Substitutions in an antibody Fv directed at quinol monooxygenase YgiN

The target was quinol monooxygenase YgiN from Roseateles.

Target sequence: MSEPAEVELYVYYKLAGAQRQAALAAFAAACQGLSEPRPRLLLRQDEDPATALETWMEIHTGPRAEQTEAALATALAPFVQGGQRHIERFVPLSPLTSA

Starting Fv, numbered sequentially along each chain: VH: EVQLVQSGAEVKKPGASVKVSCKASGYTFTEAVFHWVRQAPGQGLEWIGYINLNKGEITYRRKFQGRVTMTADTSTSTVYMELSSLRSEDTAVYYCARYVVSGNQLLQIYWGQGTLVTVSS VL: DVQVTQSPSSLSASVGDRVTITCRSSQSLYWFFGTYVLSWYLHKPGKAPQLLIYEASNRASGVPDRFSGSGSGTDFTLTISSLQPEDFATYYCQQTRKFPLTFGQGTKVEIK

Computed backbone of the complex, before any changes:
Amino acid sequence: MSEPAEVELYVYYKLAGAQRQAALAAFAAACQGLSEPRPRLLLRQDEDPATALETWMEIHTGPRAEQTEAALATALAPFVQGGQRHIERFVPLSPLTSA
Amino acid sequence: EVQLVQSGAEVKKPGASVKVSCKASGYTFTEAVFHWVRQAPGQGLEWIGYINLNKGEITYRRKFQGRVTMTADTSTSTVYMELSSLRSEDTAVYYCARYVVSGNQLLQIYWGQGTLVTVSS
Amino acid sequence: DVQVTQSPSSLSASVGDRVTITCRSSQSLYWFFGTYVLSWYLHKPGKAPQLLIYEASNRASGVPDRFSGSGSGTDFTLTISSLQPEDFATYYCQQTRKFPLTFGQGTKVEIK
């Protein structure tokens, strides 16, 4: 199956703030076994007001994005609240240069 | 299992203060978020505020700002809500609630049994 | 503040009836990628509130299948597919998108 542009995976989930440091350690350890580029990790600036759960986003790019996503899914499974990683798939859209 | 036990009913005069306790039993008290909610007679539920023990953050509903203080004592696993300058309209049942998320499973909210605070002359 | 308004304020129903309660928010409760932060509670006199639904459509632990939540944006619905004797209570929606975490006015479900 031919891909004219590489898929980028935008993955989000919630986790407890108390587990942040343990989850970061698991993320870092999993990344040591991965090819470049490493996934980016982002924290949503606001917490869920009721639960105070944090929302994280991973951004996986490059030809191995599916593999890096699978590795992080495994490594972070113990921390993900509500049991689900939400994945959105994008391809780069090249901006047109004006003529 | 998480259980919240609140202090007993209180009768107060206008202008006094009340401090309601909520003792939590559970494994990780300092990682919890506690909410306080009240219901006045014949009225609906009203959110008062919350305390996030993990981050040390507290948020109060504006109408209570300046009259409410939420604190915690980790040595006794107890959260407190103190409401000062009491008025008759503060007569209500006051509930504490703790949000619990276990592993990758379900959100649960554990509630205290409620504390009736009666403000009368 | 974000206001939430329930409809109806009360209703009478028989055991076995399908019951629908609506909650309308003054602002969108969109959180993230299709998630809406609205909760539904059941409350009986002399008892603590009980969470039924969180994030608009997720049943809380131990909540029977007859309870379901739906909706998006500003409009949300709690449905009880077949009302049981223990379901006669007051139901509240609560938005948890922004502080203060406001409740609806309540819907009292009474036996007919």

The structures and binding effects described here, however plausible, were computed and not measured.

Trial 1. Changing light-chain threonine 96 to isoleucine lowered predicted affinity. In CDR-L3, Thr96 had rested against target Ala50. The variant could not be placed reliably, but a larger side chain may have crowded that target loop. The starting Fv remained the working design.

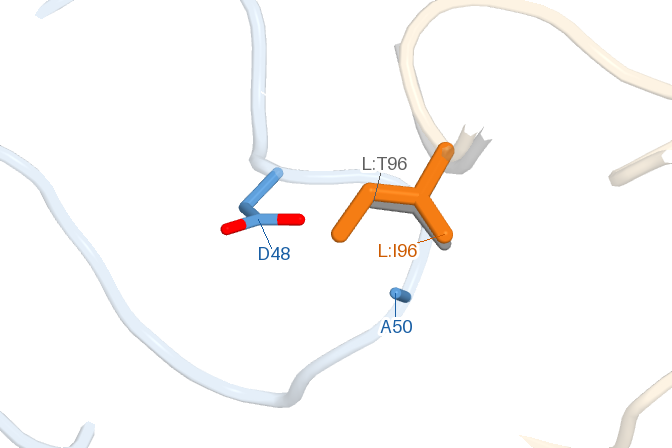
Light-chain threonine 96 to isoleucine near target Asp48 and Ala50, with the old side chain gray, the new one orange and target residues blue. In every panel, a dashed line is a polar contact in that particular model; the description keeps to bonds found in a majority of the models.

Trial 2. Heavy-chain asparagine 54 to arginine, heavy-chain asparagine 104 to glycine and light-chain tryptophan 31 to leucine together ranked lower and were dropped. Asn54 had touched target Ala18, Asn104 had shared a backbone hydrogen bond with target Gly83, and Trp31 had covered target Arg44 and Asp46 through Pro49. Losing the broad indole ring was a plausible cost, though the new pose was uncertain and the effects inseparable.

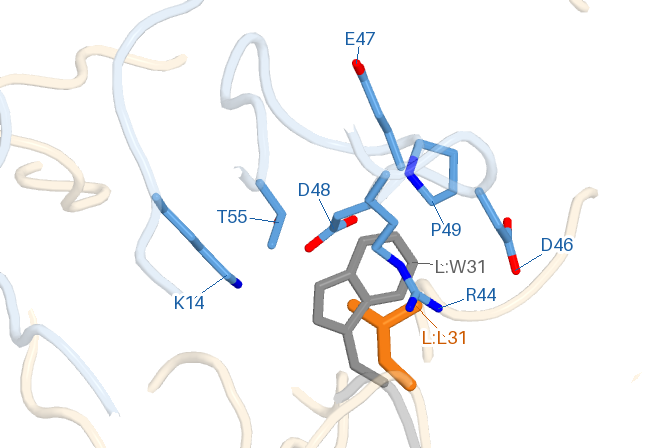
Light-chain tryptophan 31 to leucine, with target Lys14, Arg44, Asp46 through Pro49 and Thr55.

Trial 3. With light-chain phenylalanine 32 changed to glycine, predicted affinity increased greatly. The CDR-L1 ring had lain against target Tyr12, Thr55 and Met57, whereas glycine only grazed Tyr12 and Arg44. Neighboring light-chain Phe33 gained contact with target His86, so a more flexible loop may have settled better in this setting. The variant became the working design.

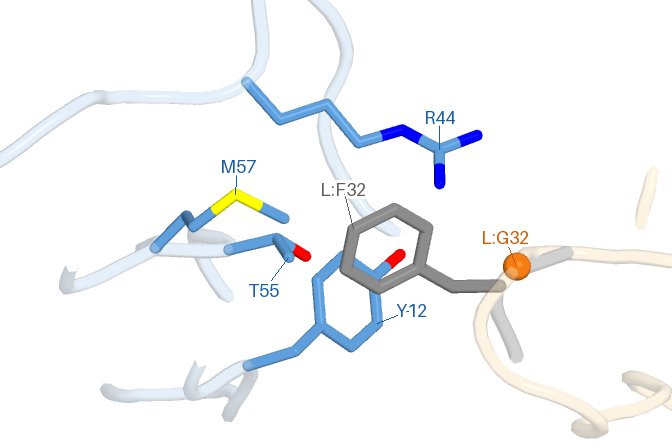
Light-chain phenylalanine 32 to glycine, with target Tyr12, Arg44, Thr55 and Met57.

Trial 4. Three heavy-chain substitutions, asparagine 52 to methionine, asparagine 104 to serine and leucine 107 to tyrosine, ranked far lower. Both asparagines had made only glancing contacts, while Leu107 had packed against target Thr51. No dependable structure emerged to show which change was responsible, and none was kept.

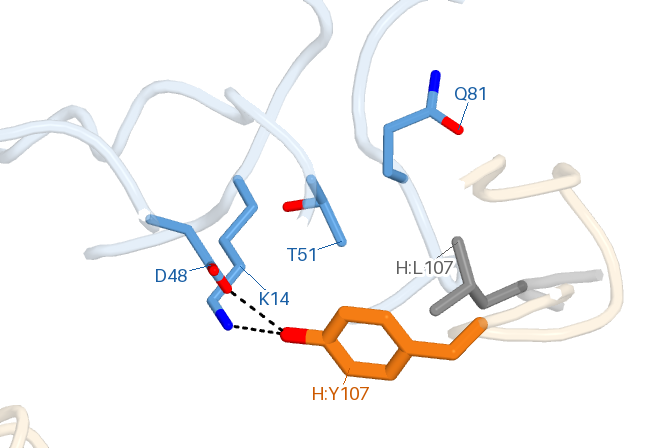
Heavy-chain leucine 107 to tyrosine, with target Lys14, Asp48, Thr51 and Gln81.

Trial 5. Heavy-chain tyrosine 50 to glutamate sharply decreased predicted affinity and was set aside. This CDR-H2 tyrosine had only brushed target Pro49 and Ala50. The new contacts were unresolved, but a carboxylate probably suited neither those nonpolar residues nor the acidic stretch preceding them.

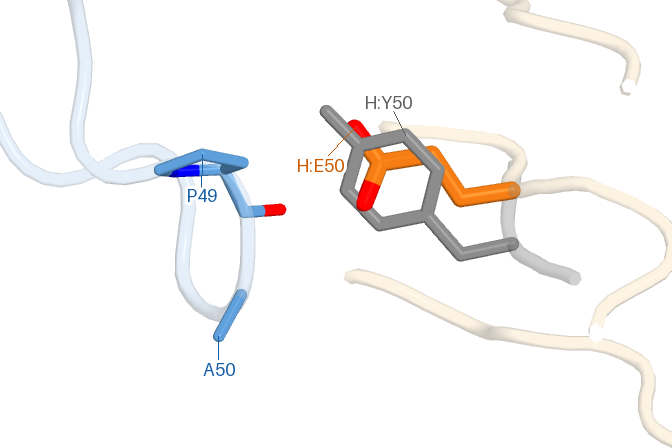
Heavy-chain tyrosine 50 to glutamate, with target Pro49 and Ala50.

Trial 6. Predicted affinity was lower after changing heavy-chain glutamine 105 to tyrosine. This CDR-H3 position kept its backbone hydrogen bond to target Gly82. Elsewhere, light-chain Phe33 lost its packing with target His86 and Glu88, as did light-chain Leu101 with target Pro49, suggesting that the Fv had shifted. Glutamine stayed.

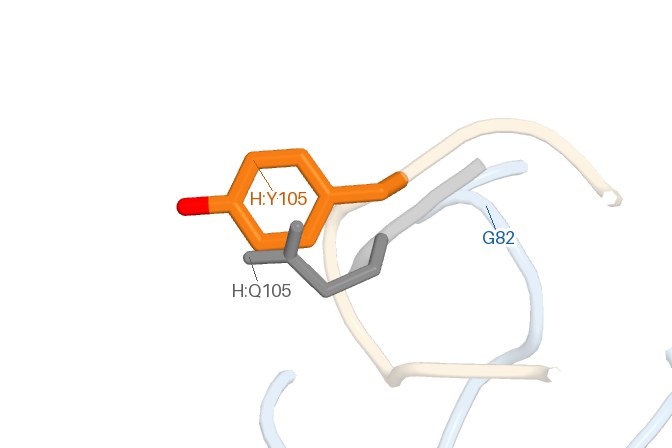
Heavy-chain glutamine 105 to tyrosine, with target Gly82.

Trial 7. A variant combining heavy-chain valine 33 to phenylalanine, heavy-chain histidine 35 to valine and light-chain threonine 96 to leucine ranked far lower and was discarded. All three original residues had bordered target Ala50, and His35 had hydrogen-bonded to its backbone. A valine side chain cannot make that bond, and the two larger residues may have crowded the site, although no reliable pose confirmed either explanation.

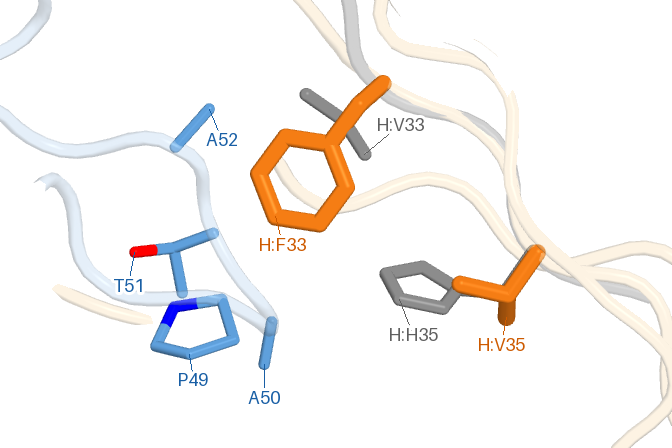
Heavy-chain valine 33 to phenylalanine and histidine 35 to valine, superimposed on the earlier pose beside target Pro49 through Ala52.

Trial 8. Heavy-chain asparagine 54 to tyrosine, with light-chain glutamate 55 to glutamine and lysine 98 to leucine, gave much lower predicted affinity. Asn54 had met target Ala18, Lys98 had skimmed target Pro49, and Glu55 in CDR-L2 had formed a salt bridge with target Lys14. Removing that negative charge may have contributed, but the variant's placement was uncertain. The working design stood.

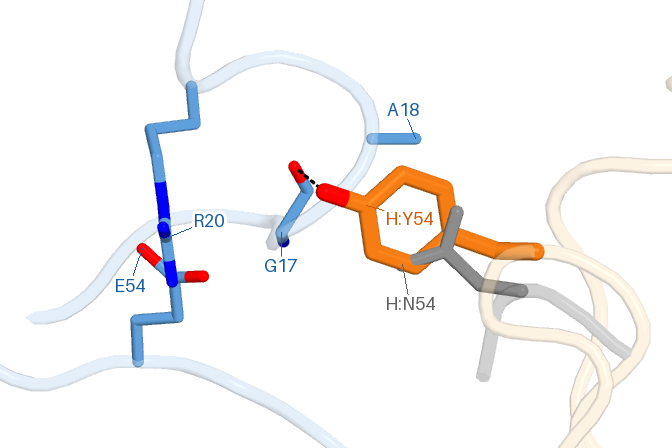
Heavy-chain asparagine 54 to tyrosine, with target Gly17, Ala18, Arg20 and Glu54.

Trial 9. Heavy-chain serine 102 to valine ranked lower, so serine was retained. Neither residue at this CDR-H3 position touched the target consistently, and the contacts did not explain the result.

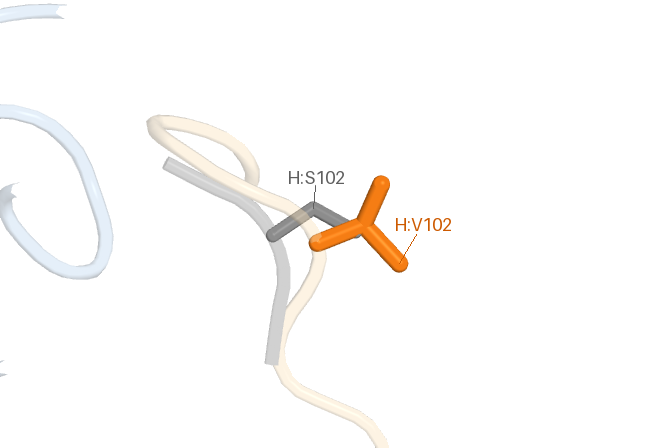
Heavy-chain serine 102 to valine, with no target residue near enough to show.

Trial 10. When heavy-chain valine 33 was changed to aspartate, predicted affinity decreased steeply. In CDR-H1, Val33 had lightly touched target Ala50, Thr51 and Ala52. No trustworthy pose resulted, but as in trial 5, an acid beside this loop may have been costly to bury. Valine was kept.

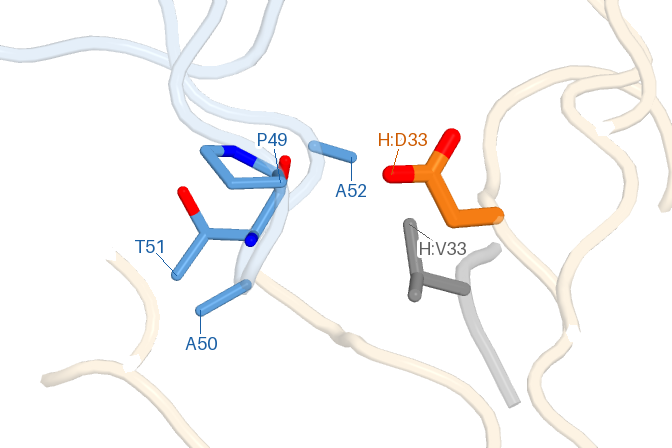
Heavy-chain valine 33 to aspartate, with target Pro49 through Ala52.

Trial 11. Light-chain threonine 96 to isoleucine, now in the presence of light-chain Gly32, ranked far lower and was again dropped. Threonine had still contacted target Ala50, and isoleucine again left the complex poorly defined. The loss in both backgrounds suggested a need for threonine's smaller size or its hydroxyl.

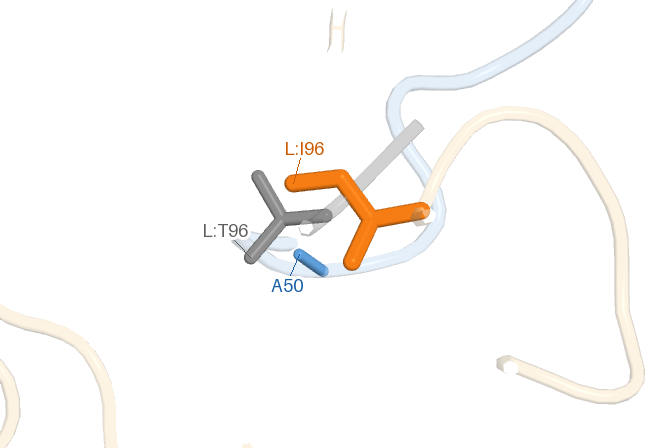
Light-chain threonine 96 to isoleucine, with target Ala50.

Trial 12. Light-chain leucine 101 to phenylalanine greatly decreased predicted affinity. The CDR-L3 leucine had fitted against target Pro49 and Ala50. A rigid ring may have been too bulky there, though its position could not be established. Leucine remained.

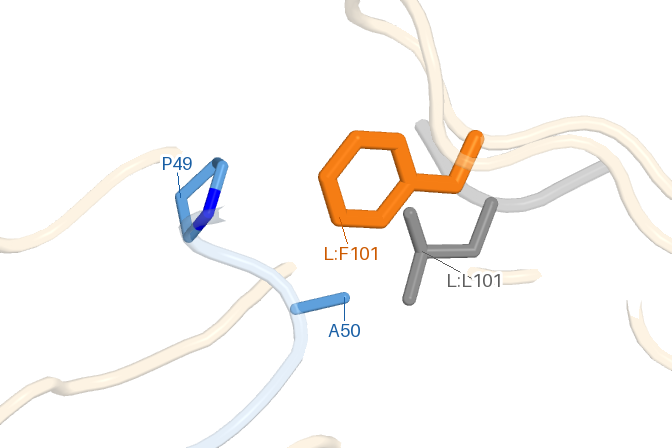
Light-chain leucine 101 to phenylalanine, with target Pro49 and Ala50.

Trial 13. Heavy-chain tyrosine 99 to phenylalanine, joined by light-chain tryptophan 31 to tyrosine and lysine 98 to serine, ranked far lower and was not carried forward. Tyr99 had packed against target Ala50 and Thr51, and Lys98 had grazed target Pro49. Trp31 had covered a broad patch and hydrogen-bonded to target Tyr12 and Arg44. Keeping both rings aromatic was insufficient in this combination, which yielded no dependable pose.

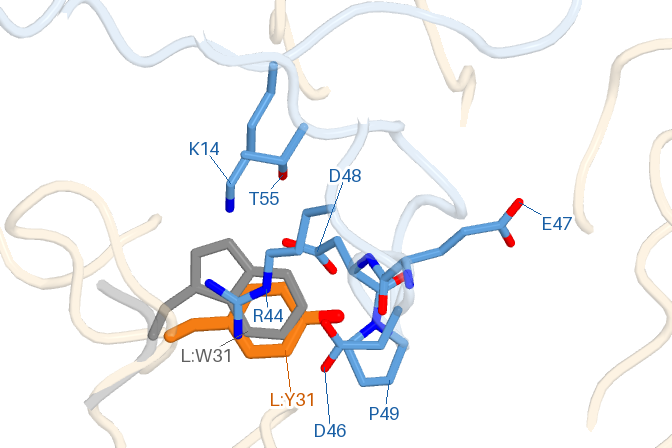
Light-chain tryptophan 31 to tyrosine, superimposed on the earlier pose beside target Lys14, Arg44, Asp46 through Pro49 and Thr55.

Trial 14. With heavy-chain asparagine 52 to arginine, heavy-chain leucine 107 to proline and light-chain glycine 32 to phenylalanine, predicted affinity was higher. Where Asn52 had scarcely reached target Glu47 and Ala52, arginine formed a salt bridge with the first and packed against the second. Pro107 kept the contact with target Thr51 and added Gln81. The restored Phe32 lay across target Tyr12, Tyr13, Lys14, Thr55 and His86, a different footprint from the one removed in trial 3, suggesting that its value depended on its surroundings. Heavy-chain Asn104 also gained contacts with target Ala77 through Phe79. Against this, heavy-chain Gln105 lost its bond to target Gly82, and packing was lost between heavy-chain Lys55 and target Glu47 and between light-chain Phe33 and target Met57. No single substitution could be credited, and all three entered the working design.

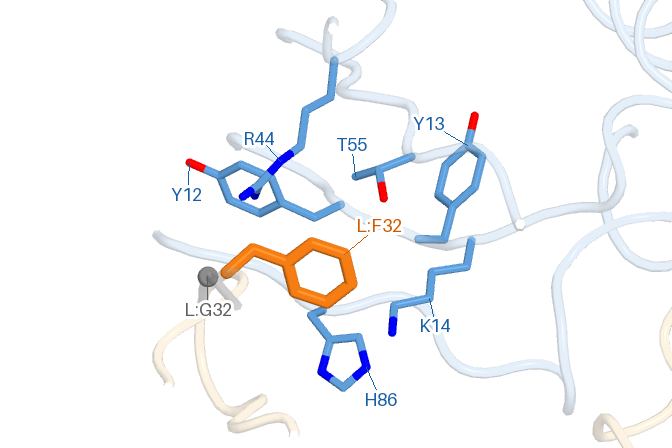
Light-chain glycine 32 to phenylalanine, with target Tyr12 through Lys14, Arg44, Thr55 and His86.

Trial 15. Heavy-chain leucine 106 to tyrosine ranked higher and was adopted. Leucine had lain against target Gly82, whereas tyrosine met target Thr51. New hydrogen bonds joined the heavy-chain Gly103 backbone to target Gln81 and light-chain Thr35 to target His86. Heavy-chain Pro107 exchanged target Gln81 for Leu53, which heavy-chain Val101 released, and heavy-chain Asn104 lost a backbone bond to target Pro78. The ring appeared to help by reseating CDR-H3.

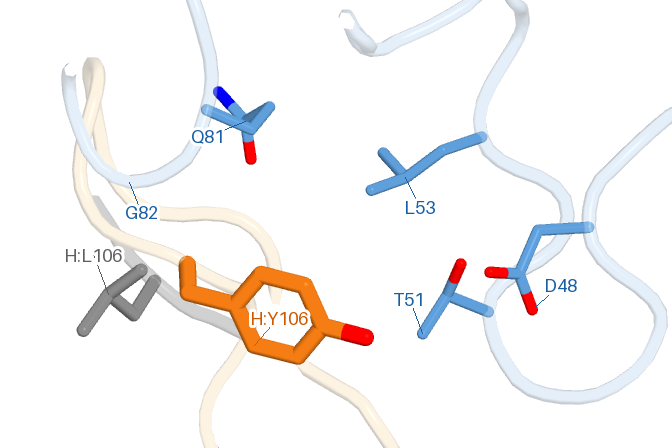
Heavy-chain leucine 106 to tyrosine, with target Asp48, Thr51, Leu53, Gln81 and Gly82.

Trial 16. Changing light-chain tryptophan 31 to isoleucine left predicted affinity much lower. Trp31 had spanned target Lys14, Arg44 and Glu47 through Pro49 and hydrogen-bonded to target Thr55. The variant had no well-defined pose, but isoleucine offers neither a broad flat face nor a side-chain donor. A need for the indole also fitted trials 2 and 13, and tryptophan was retained.

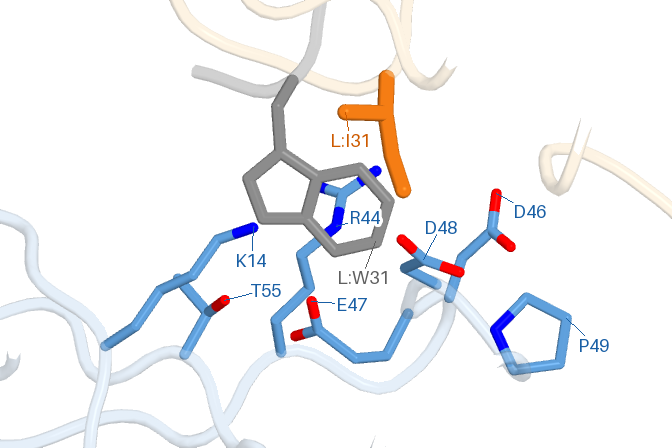
Light-chain tryptophan 31 to isoleucine, with target Lys14, Arg44, Asp46 through Pro49 and Thr55.

The best design was that of trial 15, which ranked far higher than the start and had a confidently predicted interface. It carried heavy-chain Arg52, Tyr106 and Pro107, with the light chain back at its starting sequence.

Final design: VH: EVQLVQSGAEVKKPGASVKVSCKASGYTFTEAVFHWVRQAPGQGLEWIGYIRLNKGEITYRRKFQGRVTMTADTSTSTVYMELSSLRSEDTAVYYCARYVVSGNQYPQIYWGQGTLVTVSS VL: DVQVTQSPSSLSASVGDRVTITCRSSQSLYWFFGTYVLSWYLHKPGKAPQLLIYEASNRASGVPDRFSGSGSGTDFTLTISSLQPEDFATYYCQQTRKFPLTFGQGTKVEIK

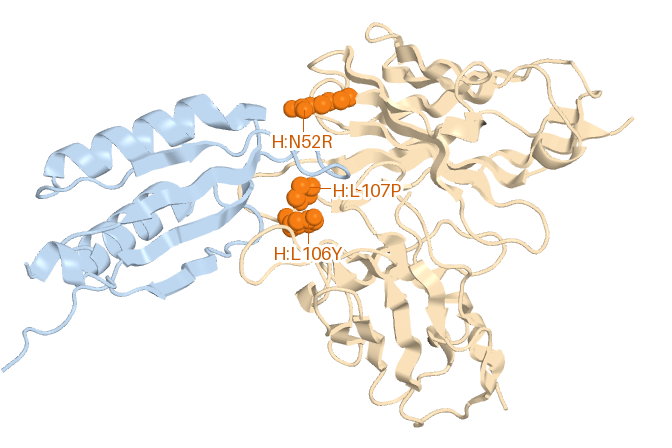
The final complex, with the target pale blue, the Fv pale orange and side chains differing from the start as orange spheres.

The predictions favored a binder fitted closely around the target loop from Glu47 to Leu53. Heavy-chain His35 supplied a hydrogen bond to the backbone of target Ala50, while heavy-chain Tyr99 and light-chain Thr96, Phe99 and Leu101 enclosed target Pro49 through Thr51. Tyrosine was preferred to leucine at heavy-chain 106, alongside proline at 107. Charges were paired through heavy-chain Arg52 and Lys55 with target Glu47, and light-chain Glu55 with target Lys14, although Arg52 and Pro107 were introduced only in combination.

Toward the target's strands, the predictions favored tryptophan at light-chain 31, accompanied by Phe33, with phenylalanine or glycine at 32 according to context. They disfavored replacing that tryptophan, enlarging light-chain 96 or 101, placing acids at heavy-chain 33 or 50, and introducing valine at heavy-chain 102 or tyrosine at 105.